Antibody mutations against a Bacteroidota arsenate reductase

Target, arsenate reductase (glutaredoxin) from Bacteroidota: MITIYHNNRCSKSRSGLEIVENSGKPFEVKKYLEDVPSEEELKNIISLLKIEPIELVRKNEVIWKENYKGKVLSDAEIISAMIQNPKLIERPIVVNGNQAIIGRPQEKILEIL

Starting antibody Fv: VH: QVQLVQSGAEVKKPGASVKVSCKASGYTSKTPDSHWVRQAPGQGLEYMGWIFYKDGDTNYAQKFQGRVTMTRDTSISTVYMEVRRLRSDDTAVYYCATGPIFGAVWGQGTLVTVSS VL: DIVMTQSPSSLSASVGDRVTITCRASQNIDDDLHWYQHEPGKAPKLLIYAADYLFGGVTSRFSGSGSGTDFTLTISTLQPEDFATYYCLQDYDDPPTFGGGTKVDIK

The two are predicted to dock like this:
């Protein structure tokens, strides 16, 4: 089962959705701004992506610049920031079984389909 | 292979509206975005907005808010872009573009001339 | 909106020259920067996407580099068909925005 974490206002996310849909494989769309991932779900995503939590953060967001920039934060604090402010989560994220990828550029999604 | 075919050139008077169509062939109604770009004579490329083919959601560049409407007809794989209350400075070639990467595929362009 | 500033606005060059065009974003846009070639009377043509990926079918004389705010398009050996106007575009945030263009003319 493929899951795409989607933001319709993001061109990369819309392009990623097309790629997943065109694969012909079963998939679900999670609008993470409306249905925010749990802490455990986000930790699992970060683990599958094989990145540090800070690498998933959209650092240009006003919320990040005003509240978090320049602070020494633990991984738990960074994850909490994204859960409290889901606009901070980089998108799209595609999960397929034990693999995950950030679709930037969007054709990277093909690597895990 | 994907092709975008746009409707033909139009001549309009100031205050009128124009509706340009963009029909996809070889790539179905599941194509994600249709982007619209124009170029006025002697000017650069100007981004106008997008329509998400799947759900019809739209977003327009600030300059075009309130004057531009994009719609789609999924039954014929076609997107429409309408500009209302035309002015002489709306004279331009209008392009639709799509693809997994913005502008991987472009329509041929539609010249819209606005003159009294 | 994110402002994209291209430089130069125009340049003159000879066949065989190496041409470098720059694009600066008003904020960090990661690698979400694409380069297009536009000849009068034709549709624009995608050359480079995601800062440095060569689009399929495009000659390897074109290359892109940069990330964050500063990006460069390079034409290694200018050919007669490369005299055109070049645009950068960001699609990091909505709306996508074009740079002002760089016209490459015959010297």
């Amino acid at each position: 089962m493929i899951t795409i974490y989607h933001n319709n206002r993001c061109s990369k996310s819309r392009s990623g959705l097309e790629i997943v849909e065109n694969s012909g494989k079963p998939f679900e769309v999670k609008k993470y701004l409306e249905d925010v991932p749990s802490e455990e779900e986000l930790k699992n995503i970060i683990s599958l992506l094989k990145i540090e939590p800070i690498e998933l953060v959209r650092k240009n967001e006003v919320i990040w610049k005003e509240n978090y920039k320049g602070k020494v934060l633990s991984d738990a604090e960074i994850i909490s920031a994204m859960i409290q402010n889901p606009k901070l989560i980089e998108r799209p994220i595609v999960v397929n079984g034990n693999q995950a990828i950030i679709g930037r550029p969007q054709e990277k999604i093909l690597e895990i389909l | 292979q994907v092709q975008l075919v746009q409707s033909g050139a139009e001549v309009k008077k100031p205050g009128a509206s124009v509706k340009v169509s963009c029909k996809a062939s070889g790539y179905t109604s599941k194509t994600p975005d249709s982007h619209w770009v124009r170029q006025a004579p002697g000017q650069g490329l100007e981004y106008m907005g997008w329509i998400f083919y799947k759900d019809g959601d739209t977003n327009y560049a600030q300059k075009f808010q309130g004057r531009v409407t994009m719609t789609r007809d999924t039954s014929i794989s076609t997107v429409y872009m309408e500009v209302r209350r035309l002015r002489s400075d709306d004279t331009a070639v209008y392009y639709c573009a799509t693809g997994p990467i913005f502008g991987a595929v472009w329509g041929q362009g539609t010249l819209v001339t606005v003159s009294s | 909106d994110i402002v994209m500033t291209q430089s130069p606005s125009s340049l003159s060059a000879s066949v065989g020259d190496r041409v470098t065009i720059t694009c600066r974003a008003s904020q960090n846009i990661d690698d979400d920067l694409h380069w297009y070639q536009h000849e009068p009377g034709k549709a624009p043509k995608l050359l480079i996407y995601a800062a440095d990926y060569l689009f399929g079918g495009v000659t390897s004389r074109f290359s892109g580099s940069g990330s964050g705010t500063d990006f460069t398009l390079t034409i290694s050996t200018l050919q007669p068909e490369d005299f055109a106007t070049y645009y950068c575009l960001q699609d990091y945030d909505d709306p996508p925005t074009f740079g002002g263009g760089t016209k490459v003319d015959i010297k």

The target site includes helical residues Ser11, Lys12, Arg14, Ser15, Leu17, Glu18, Glu21 and Gln106 to Lys108, and loop residues Asn8, Arg9, Arg58, Asn60, Glu90, Arg91, Arg104 and Pro105. Antibody residues are labelled heavy or light and numbered sequentially along each chain; unlabelled residues are the target's. Every structure, gain and loss here is a computational estimate rather than a measurement. Each round is compared with the parent sequence, the best design up to that point.

Round 1. Q: What do heavy F52L/G99R and light D30F do?
A: Computed binding goes down sharply, and the parent sequence stays. Heavy Phe52, in CDR-H2, lies against Asn8, Arg14 and Leu17, and leucine may cover that patch poorly. The mutations also remove light Asp30's negative charge near Glu90 and put a long side chain at heavy 99. Without a reliable model of the complex, their effects cannot be separated.

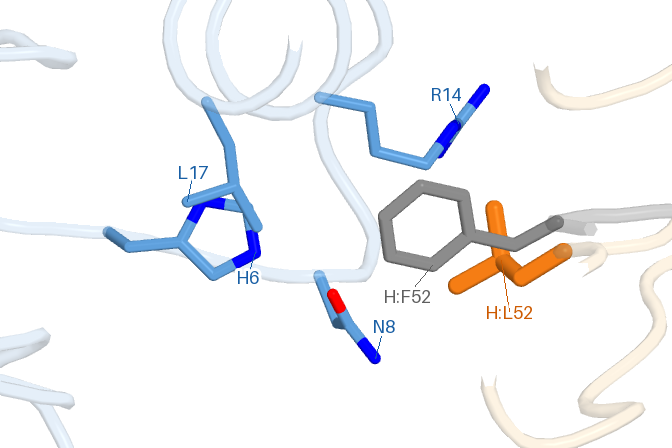
Heavy F52L near Asn8, Arg14 and Leu17, with the old side chain gray, the new one orange and target residues blue. Only one of the repeated predictions is pictured each time, with dashes for its possible hydrogen bonds; the discussion ignores those that don't recur across predictions.

Round 2. Q: How do heavy F52S and light N28Y/D91L fare?
A: They are predicted to be very harmful and are dropped. Serine removes the heavy 52 ring, while leucine cannot reproduce light Asp91's salt bridge to Lys12 or its side-chain hydrogen bond to Ser11. Light Asn28, which touches Asn60, also becomes bulkier. The new contacts are too uncertain to read.

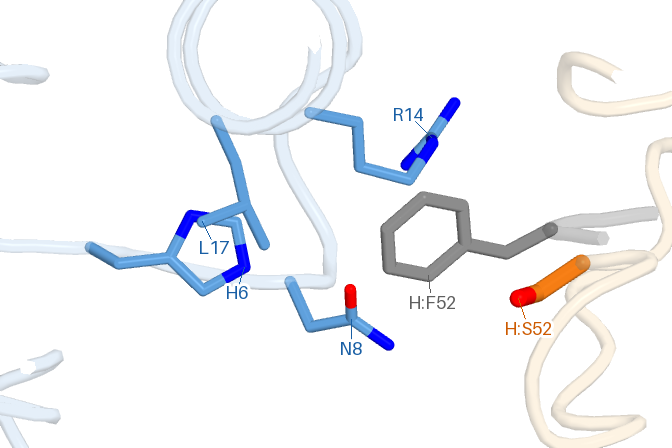
Heavy F52S beside Asn8, Arg14 and Leu17.

Round 3. Q: What about heavy D57S with light Y49W/D91V?
A: This variant ranks far lower and is discarded. It has no dependable placement, but the parent suggests why. Heavy Asp57 hydrogen-bonds to Asn8, light framework Tyr49 does so to Glu107, and valine in CDR-L3 leaves Lys12 without light Asp91's charge.

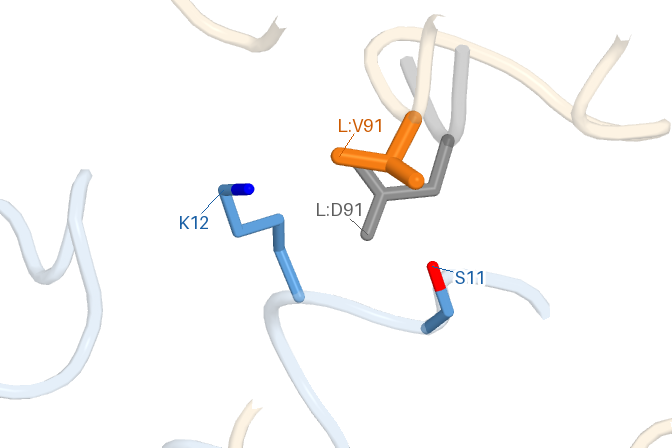
Light D91V beside Ser11 and Lys12.

Round 4. Q: What follows from heavy S29A/K30T/F52Y?
A: The set is predicted to be beneficial and becomes the parent sequence. Heavy Tyr52 keeps a ring against Asn8 and Arg14 but leaves Leu17. Heavy Thr30 grazes Glu18 and Asn22 where lysine rested on Glu21, and heavy 29 stays off the target. Hydrogen bonds from heavy Asp57 to Asn8 and light Asp91 to Ser11 disappear, so the contacts do not explain the gain.

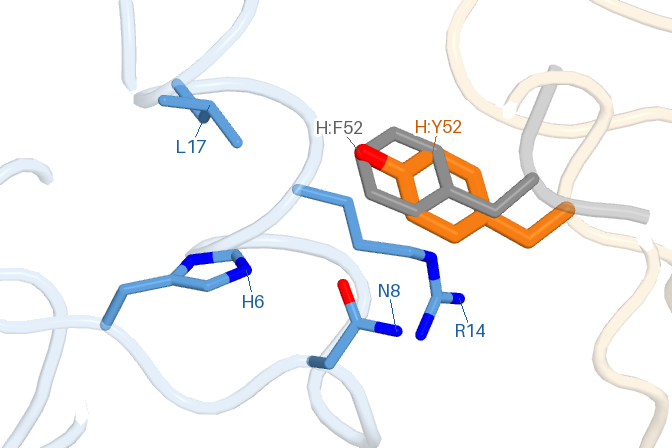
Heavy F52Y beside Asn8, Arg14 and Leu17.

Round 5. Q: What is the effect of light Y49W/D91R/Y92F?
A: It is computed to be strongly unfavorable, so the parent stands. Arginine at light 91 would face Lys12 with a like charge. Light Tyr49 and Tyr92, which hydrogen-bond to Glu107 and Asn60 respectively, both lose their hydroxyls. These causes are inferred, since no trustworthy complex emerges.

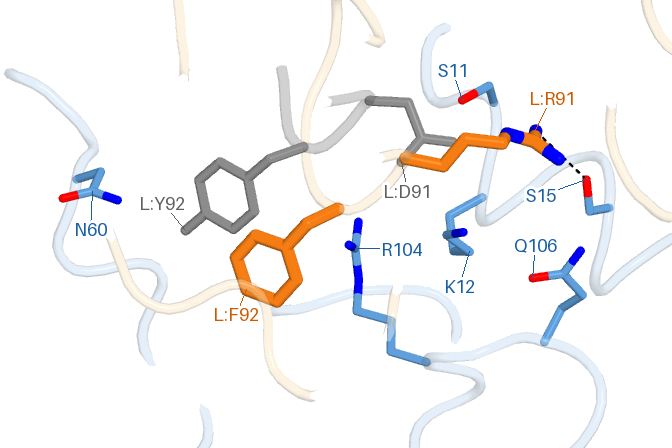
Light D91R/Y92F near Lys12, Asn60 and Arg104.

Round 6. Q: How does heavy P32K/Y53L/K54L compare?
A: It ranks lower and is set aside. Heavy Pro32, in CDR-H1, sits against Arg14 and Ser15, whereas lysine lies on Glu18 instead. Heavy Leu54 only brushes Leu17, giving up the lysine's salt bridge to Glu21, and heavy 53 stays out of contact. Heavy Thr30 gains hydrogen bonds to Glu21, but light Asn28 loses its bond to Asn60.

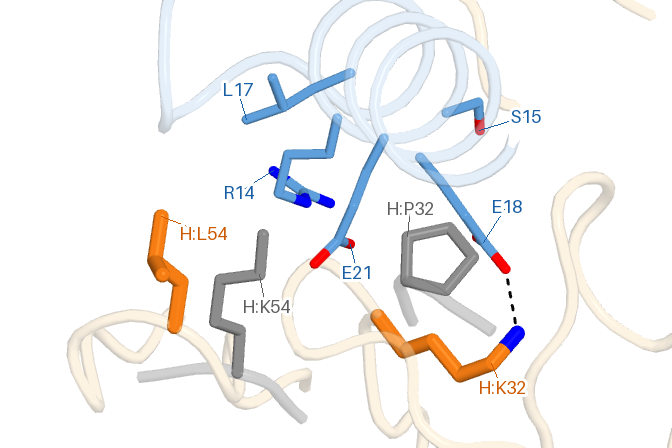
Heavy P32K/K54L near Arg14, Ser15, Glu18 and Glu21.

Round 7. Q: What happens with heavy K54R/D55H/D57N?
A: Computed binding falls steeply, and the parent is kept. Arginine preserves the charge facing Glu21, but CDR-H2 loses heavy Asp55, which hydrogen-bonds to Asn8, and heavy Asp57, now salt-bridged to Arg9. A more positive loop may suit this basic patch poorly, though the variant cannot be placed with confidence.

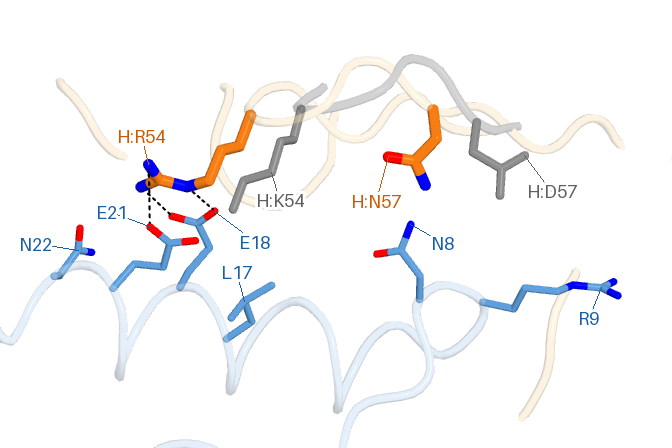
Heavy K54R/D57N near Asn8, Arg9 and Glu21.

Round 8. Q: And heavy P32S/N59Y with light Y53L?
A: They are predicted to be highly deleterious and are not retained. Serine lacks the rigid ring that heavy Pro32 sets against Arg14 and Ser15, and leucine removes light Tyr53's aromatic surface from Pro105. Heavy 59, only marginally near Arg9, grows larger. The resulting model is too uncertain to assign blame.

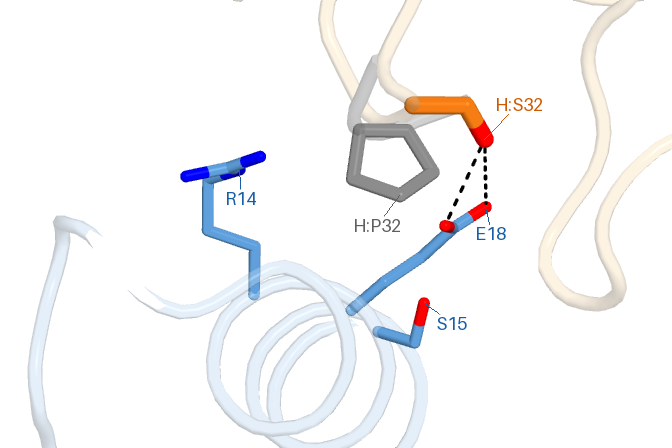
Heavy P32S beside Arg14, Ser15 and Glu18.

Round 9. Q: What does heavy P32K/Y52F do?
A: The pair ranks far lower, with no credible binding arrangement, and is dropped. Lysine might crowd or repel Arg14 where proline fits. Yet phenylalanine worked at heavy 52 in the starting design and P32K kept a modelled interface in round 6, so the size of the loss is unexplained.

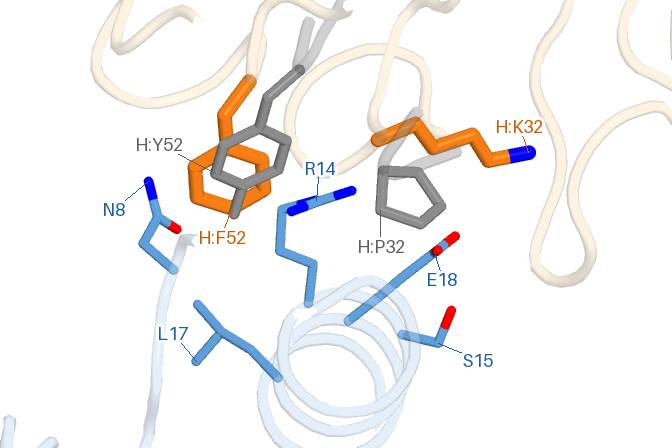
Heavy P32K/Y52F near Asn8, Arg14 and Ser15.

Round 10. Q: How do heavy Y52R and light D32N/Y92L perform?
A: They are computed to be very unfavorable, leaving the parent in place. Light Asp32, in CDR-L1, forms salt bridges with Lys12 and Arg104 that neutral asparagine cannot. Heavy Arg52 would bring positive charge to Arg14, and light Leu92 has no side-chain group to bond with Asn60. No reliable structure confirms these inferences.

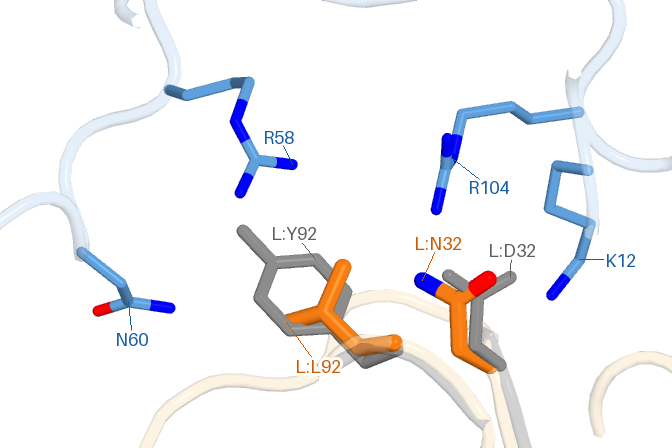
Light D32N/Y92L laid onto the parent's pose, near Lys12, Asn60 and Arg104.

Round 11. Q: What comes of heavy Y52W/K54L with light D93E?
A: The variant is predicted to be much more weakly bound and is discarded. Tryptophan may be too large beside Asn8 and Arg14, and leucine forfeits the Glu21 salt bridge. Light Glu93 keeps the charge that pairs with Arg58 but lengthens its reach. Where the antibody would sit is unclear.

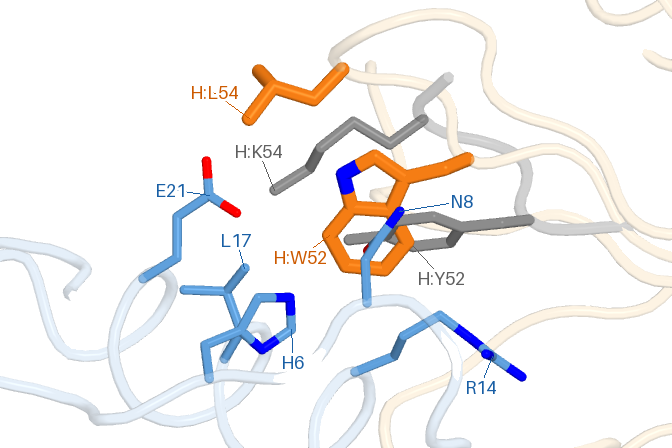
Heavy Y52W/K54L near Asn8, Arg14 and Glu21.

Round 12. Q: What do heavy T31S and light D30R/D93Y do?
A: Computed binding goes up greatly, and this becomes the parent sequence. Light Arg30 replaces a like-charge encounter with Glu90 by a salt bridge, and hydrogen-bonds to the Val57 backbone. Light Tyr93 trades the Arg58 salt bridge for a hydrogen bond to Asn60, while light Tyr92 gains contact with Glu90 and Arg104. Heavy 31 still only skims Glu18. The charge reversal is a plausible contributor, but it is not tested alone.

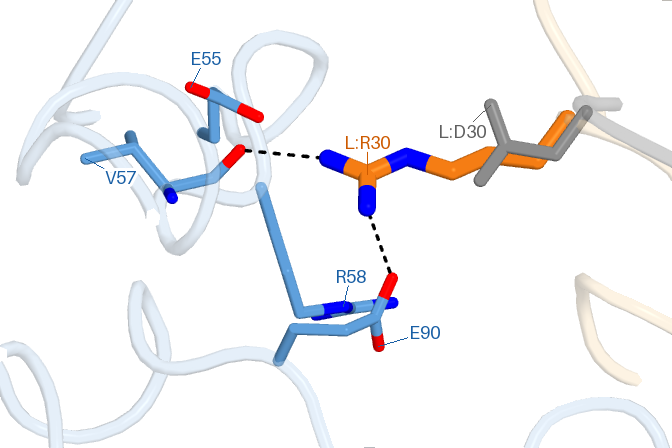
Light D30R near Val57, Arg58 and Glu90.

Round 13. Q: How does light Y92E/P96F fare?
A: It is predicted to be helpful and is carried forward. Light Glu92 hydrogen-bonds to Asn60, giving up tyrosine's contacts with Arg58, Glu90 and Arg104. Light Phe96 just reaches Ser11, and heavy Pro32 gains contact with Glu18. Light Arg30 loses its Val57 bond and nears Arg58 and Arg91. Added negative charge may suit these arginines, but the contacts give no clear explanation.

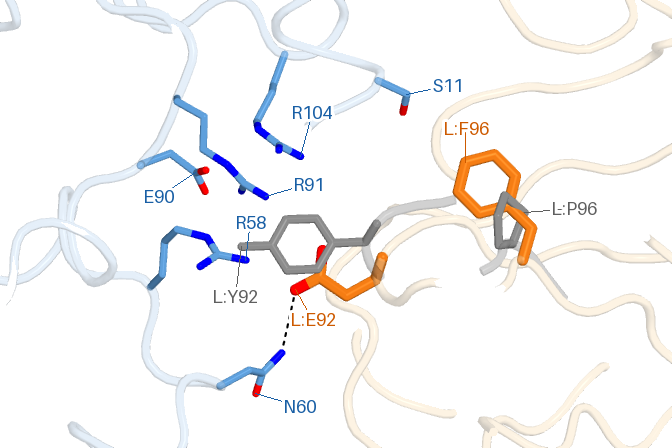
Light Y92E/P96F near Ser11, Arg58, Asn60 and Glu90.

Round 14. Q: What about heavy P32R/F102T?
A: Computed binding goes down, so the parent stays. Heavy Arg32 makes a salt bridge to Glu18 but abandons proline's contact with Arg14 and Ser15, which may matter more. Light Glu92 switches from Asn60 to Arg104. Heavy 102 has no lasting target contact either way, though it could help shape CDR-H3.

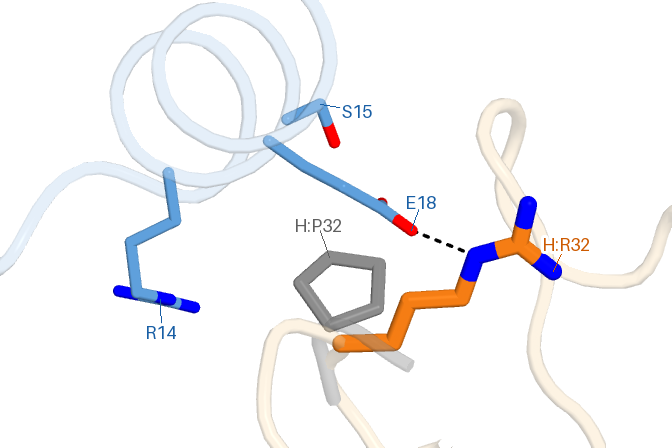
Heavy P32R beside Arg14, Ser15 and Glu18.

Round 15. Q: What is the result of heavy K54L/G103M with light F55Y?
A: The set is predicted to be deleterious and is dropped. Heavy Leu54 loses the Glu21 salt bridge and finds nothing in its place. Heavy 103 and light 55 remain off the target, but heavy Pro100 loses its backbone hydrogen bond to Ser15, perhaps because replacing a nearby glycine disturbs CDR-H3.

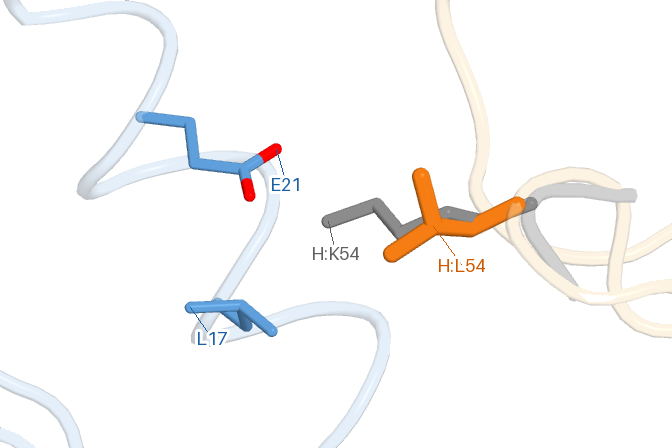
Heavy K54L beside Leu17 and Glu21.

Round 16. Q: How do heavy Y52F and light Y93L/F96Y compare?
A: They rank lower, and the parent is kept. Heavy Phe52 preserves contact with Asn8 and Arg14, and light Tyr96 adds a hydrogen bond to Ser11. Light Leu93, however, loses both the hydrogen bond and the packing against Asn60, the most visible cost.

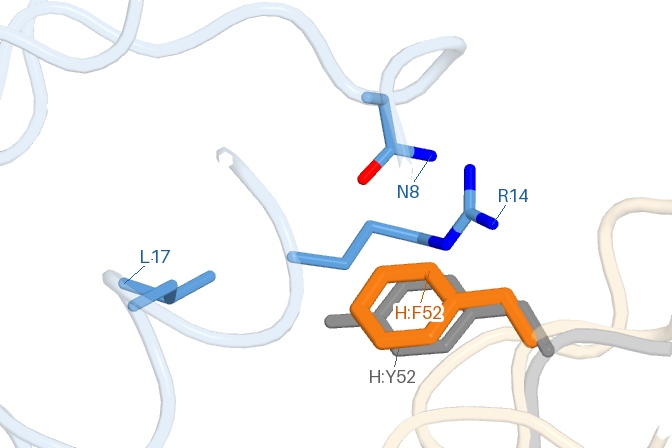
Heavy Y52F beside Asn8, Arg14 and Leu17.

Round 17. Q: What happens with heavy P32K and light D52S/Y93D?
A: They are computed to be unfavorable and are set aside. As in round 14, a basic residue at heavy 32 pairs with Glu18 but leaves Arg14 and Ser15. Light Asp93 lets go of Asn60 without recovering its earlier Arg58 salt bridge. Light 52 contacts nothing steadily, before or after.

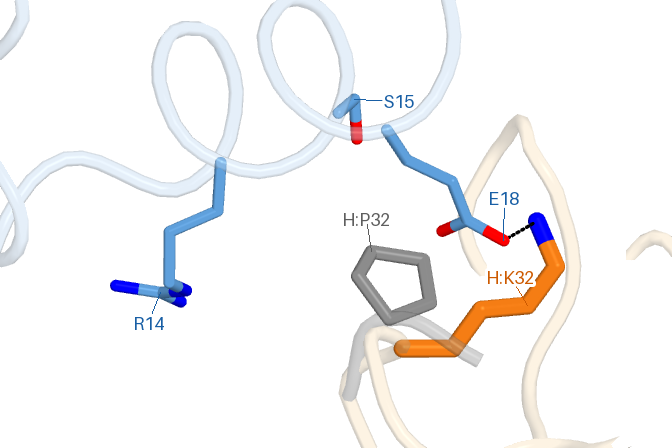
Heavy P32K beside Arg14, Ser15 and Glu18.

Round 18. Q: What do heavy Y52G/D55L and light Y53H do?
A: Computed binding drops a long way, and the parent stays. Glycine removes the ring against Asn8 and Arg14, and heavy Leu55 loses the Asn8 hydrogen bond, although heavy Asp57 picks one up. Light His53 and Tyr49 both come off Pro105, and light Glu92 moves from Asn60 to Arg104. Packing thus thins on both chains.

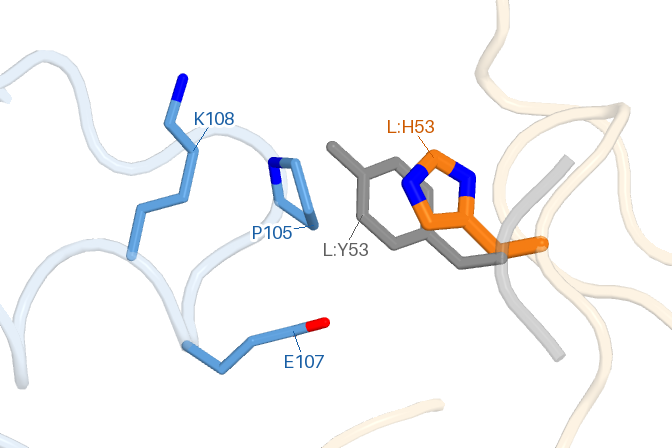
Light Y53H near Pro105, Glu107 and Lys108.

The best design overall comes from round 13 and carries heavy S29A/K30T/T31S/F52Y and light D30R/Y92E/D93Y/P96F. It ranks far higher than the start, with a confidently predicted interface.

Final sequence: VH: QVQLVQSGAEVKKPGASVKVSCKASGYTATSPDSHWVRQAPGQGLEYMGWIYYKDGDTNYAQKFQGRVTMTRDTSISTVYMEVRRLRSDDTAVYYCATGPIFGAVWGQGTLVTVSS VL: DIVMTQSPSSLSASVGDRVTITCRASQNIRDDLHWYQHEPGKAPKLLIYAADYLFGGVTSRFSGSGSGTDFTLTISTLQPEDFATYYCLQDEYDPFTFGGGTKVDIK

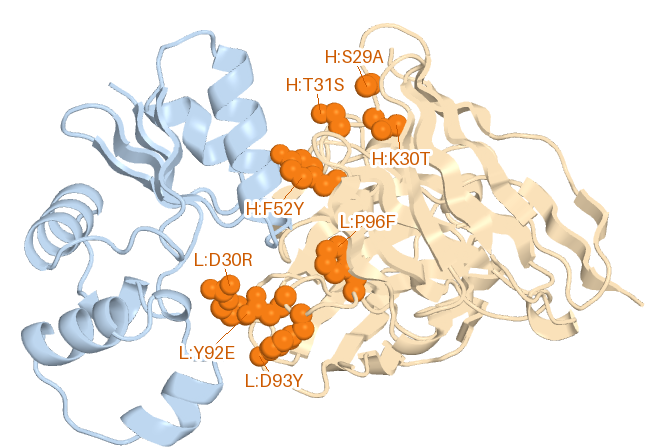
The final complex, with the target pale blue, the antibody pale orange and side chains that differ from the start as orange spheres.

What this target wants is inferred from grouped mutations. On the heavy chain, the predictions favor proline at 32 and a tyrosine-sized ring at 52 around Arg14, alongside Asp33 and Trp50. They also favor lysine at 54 for Glu21, aspartates at 55 and 57 for Asn8 and Arg9, and a CDR-H3 backbone that reaches Ser15 and Gln106.

On the light chain, they favor aspartates at 32 and 91 for Lys12, with Asp32 also serving Arg104, and arginine at 30 for Glu90. Glu92 and Tyr93 supply hydrogen bonds to Asn60, while Tyr49 and Tyr53 cover Pro105, with Tyr49 also bonding to Glu107.

The predictions weigh against removing the acids that face Lys12 and Arg9, putting leucine at heavy 54, removing or enlarging the heavy 52 ring, and trading heavy Pro32's close fit for a salt bridge to Glu18.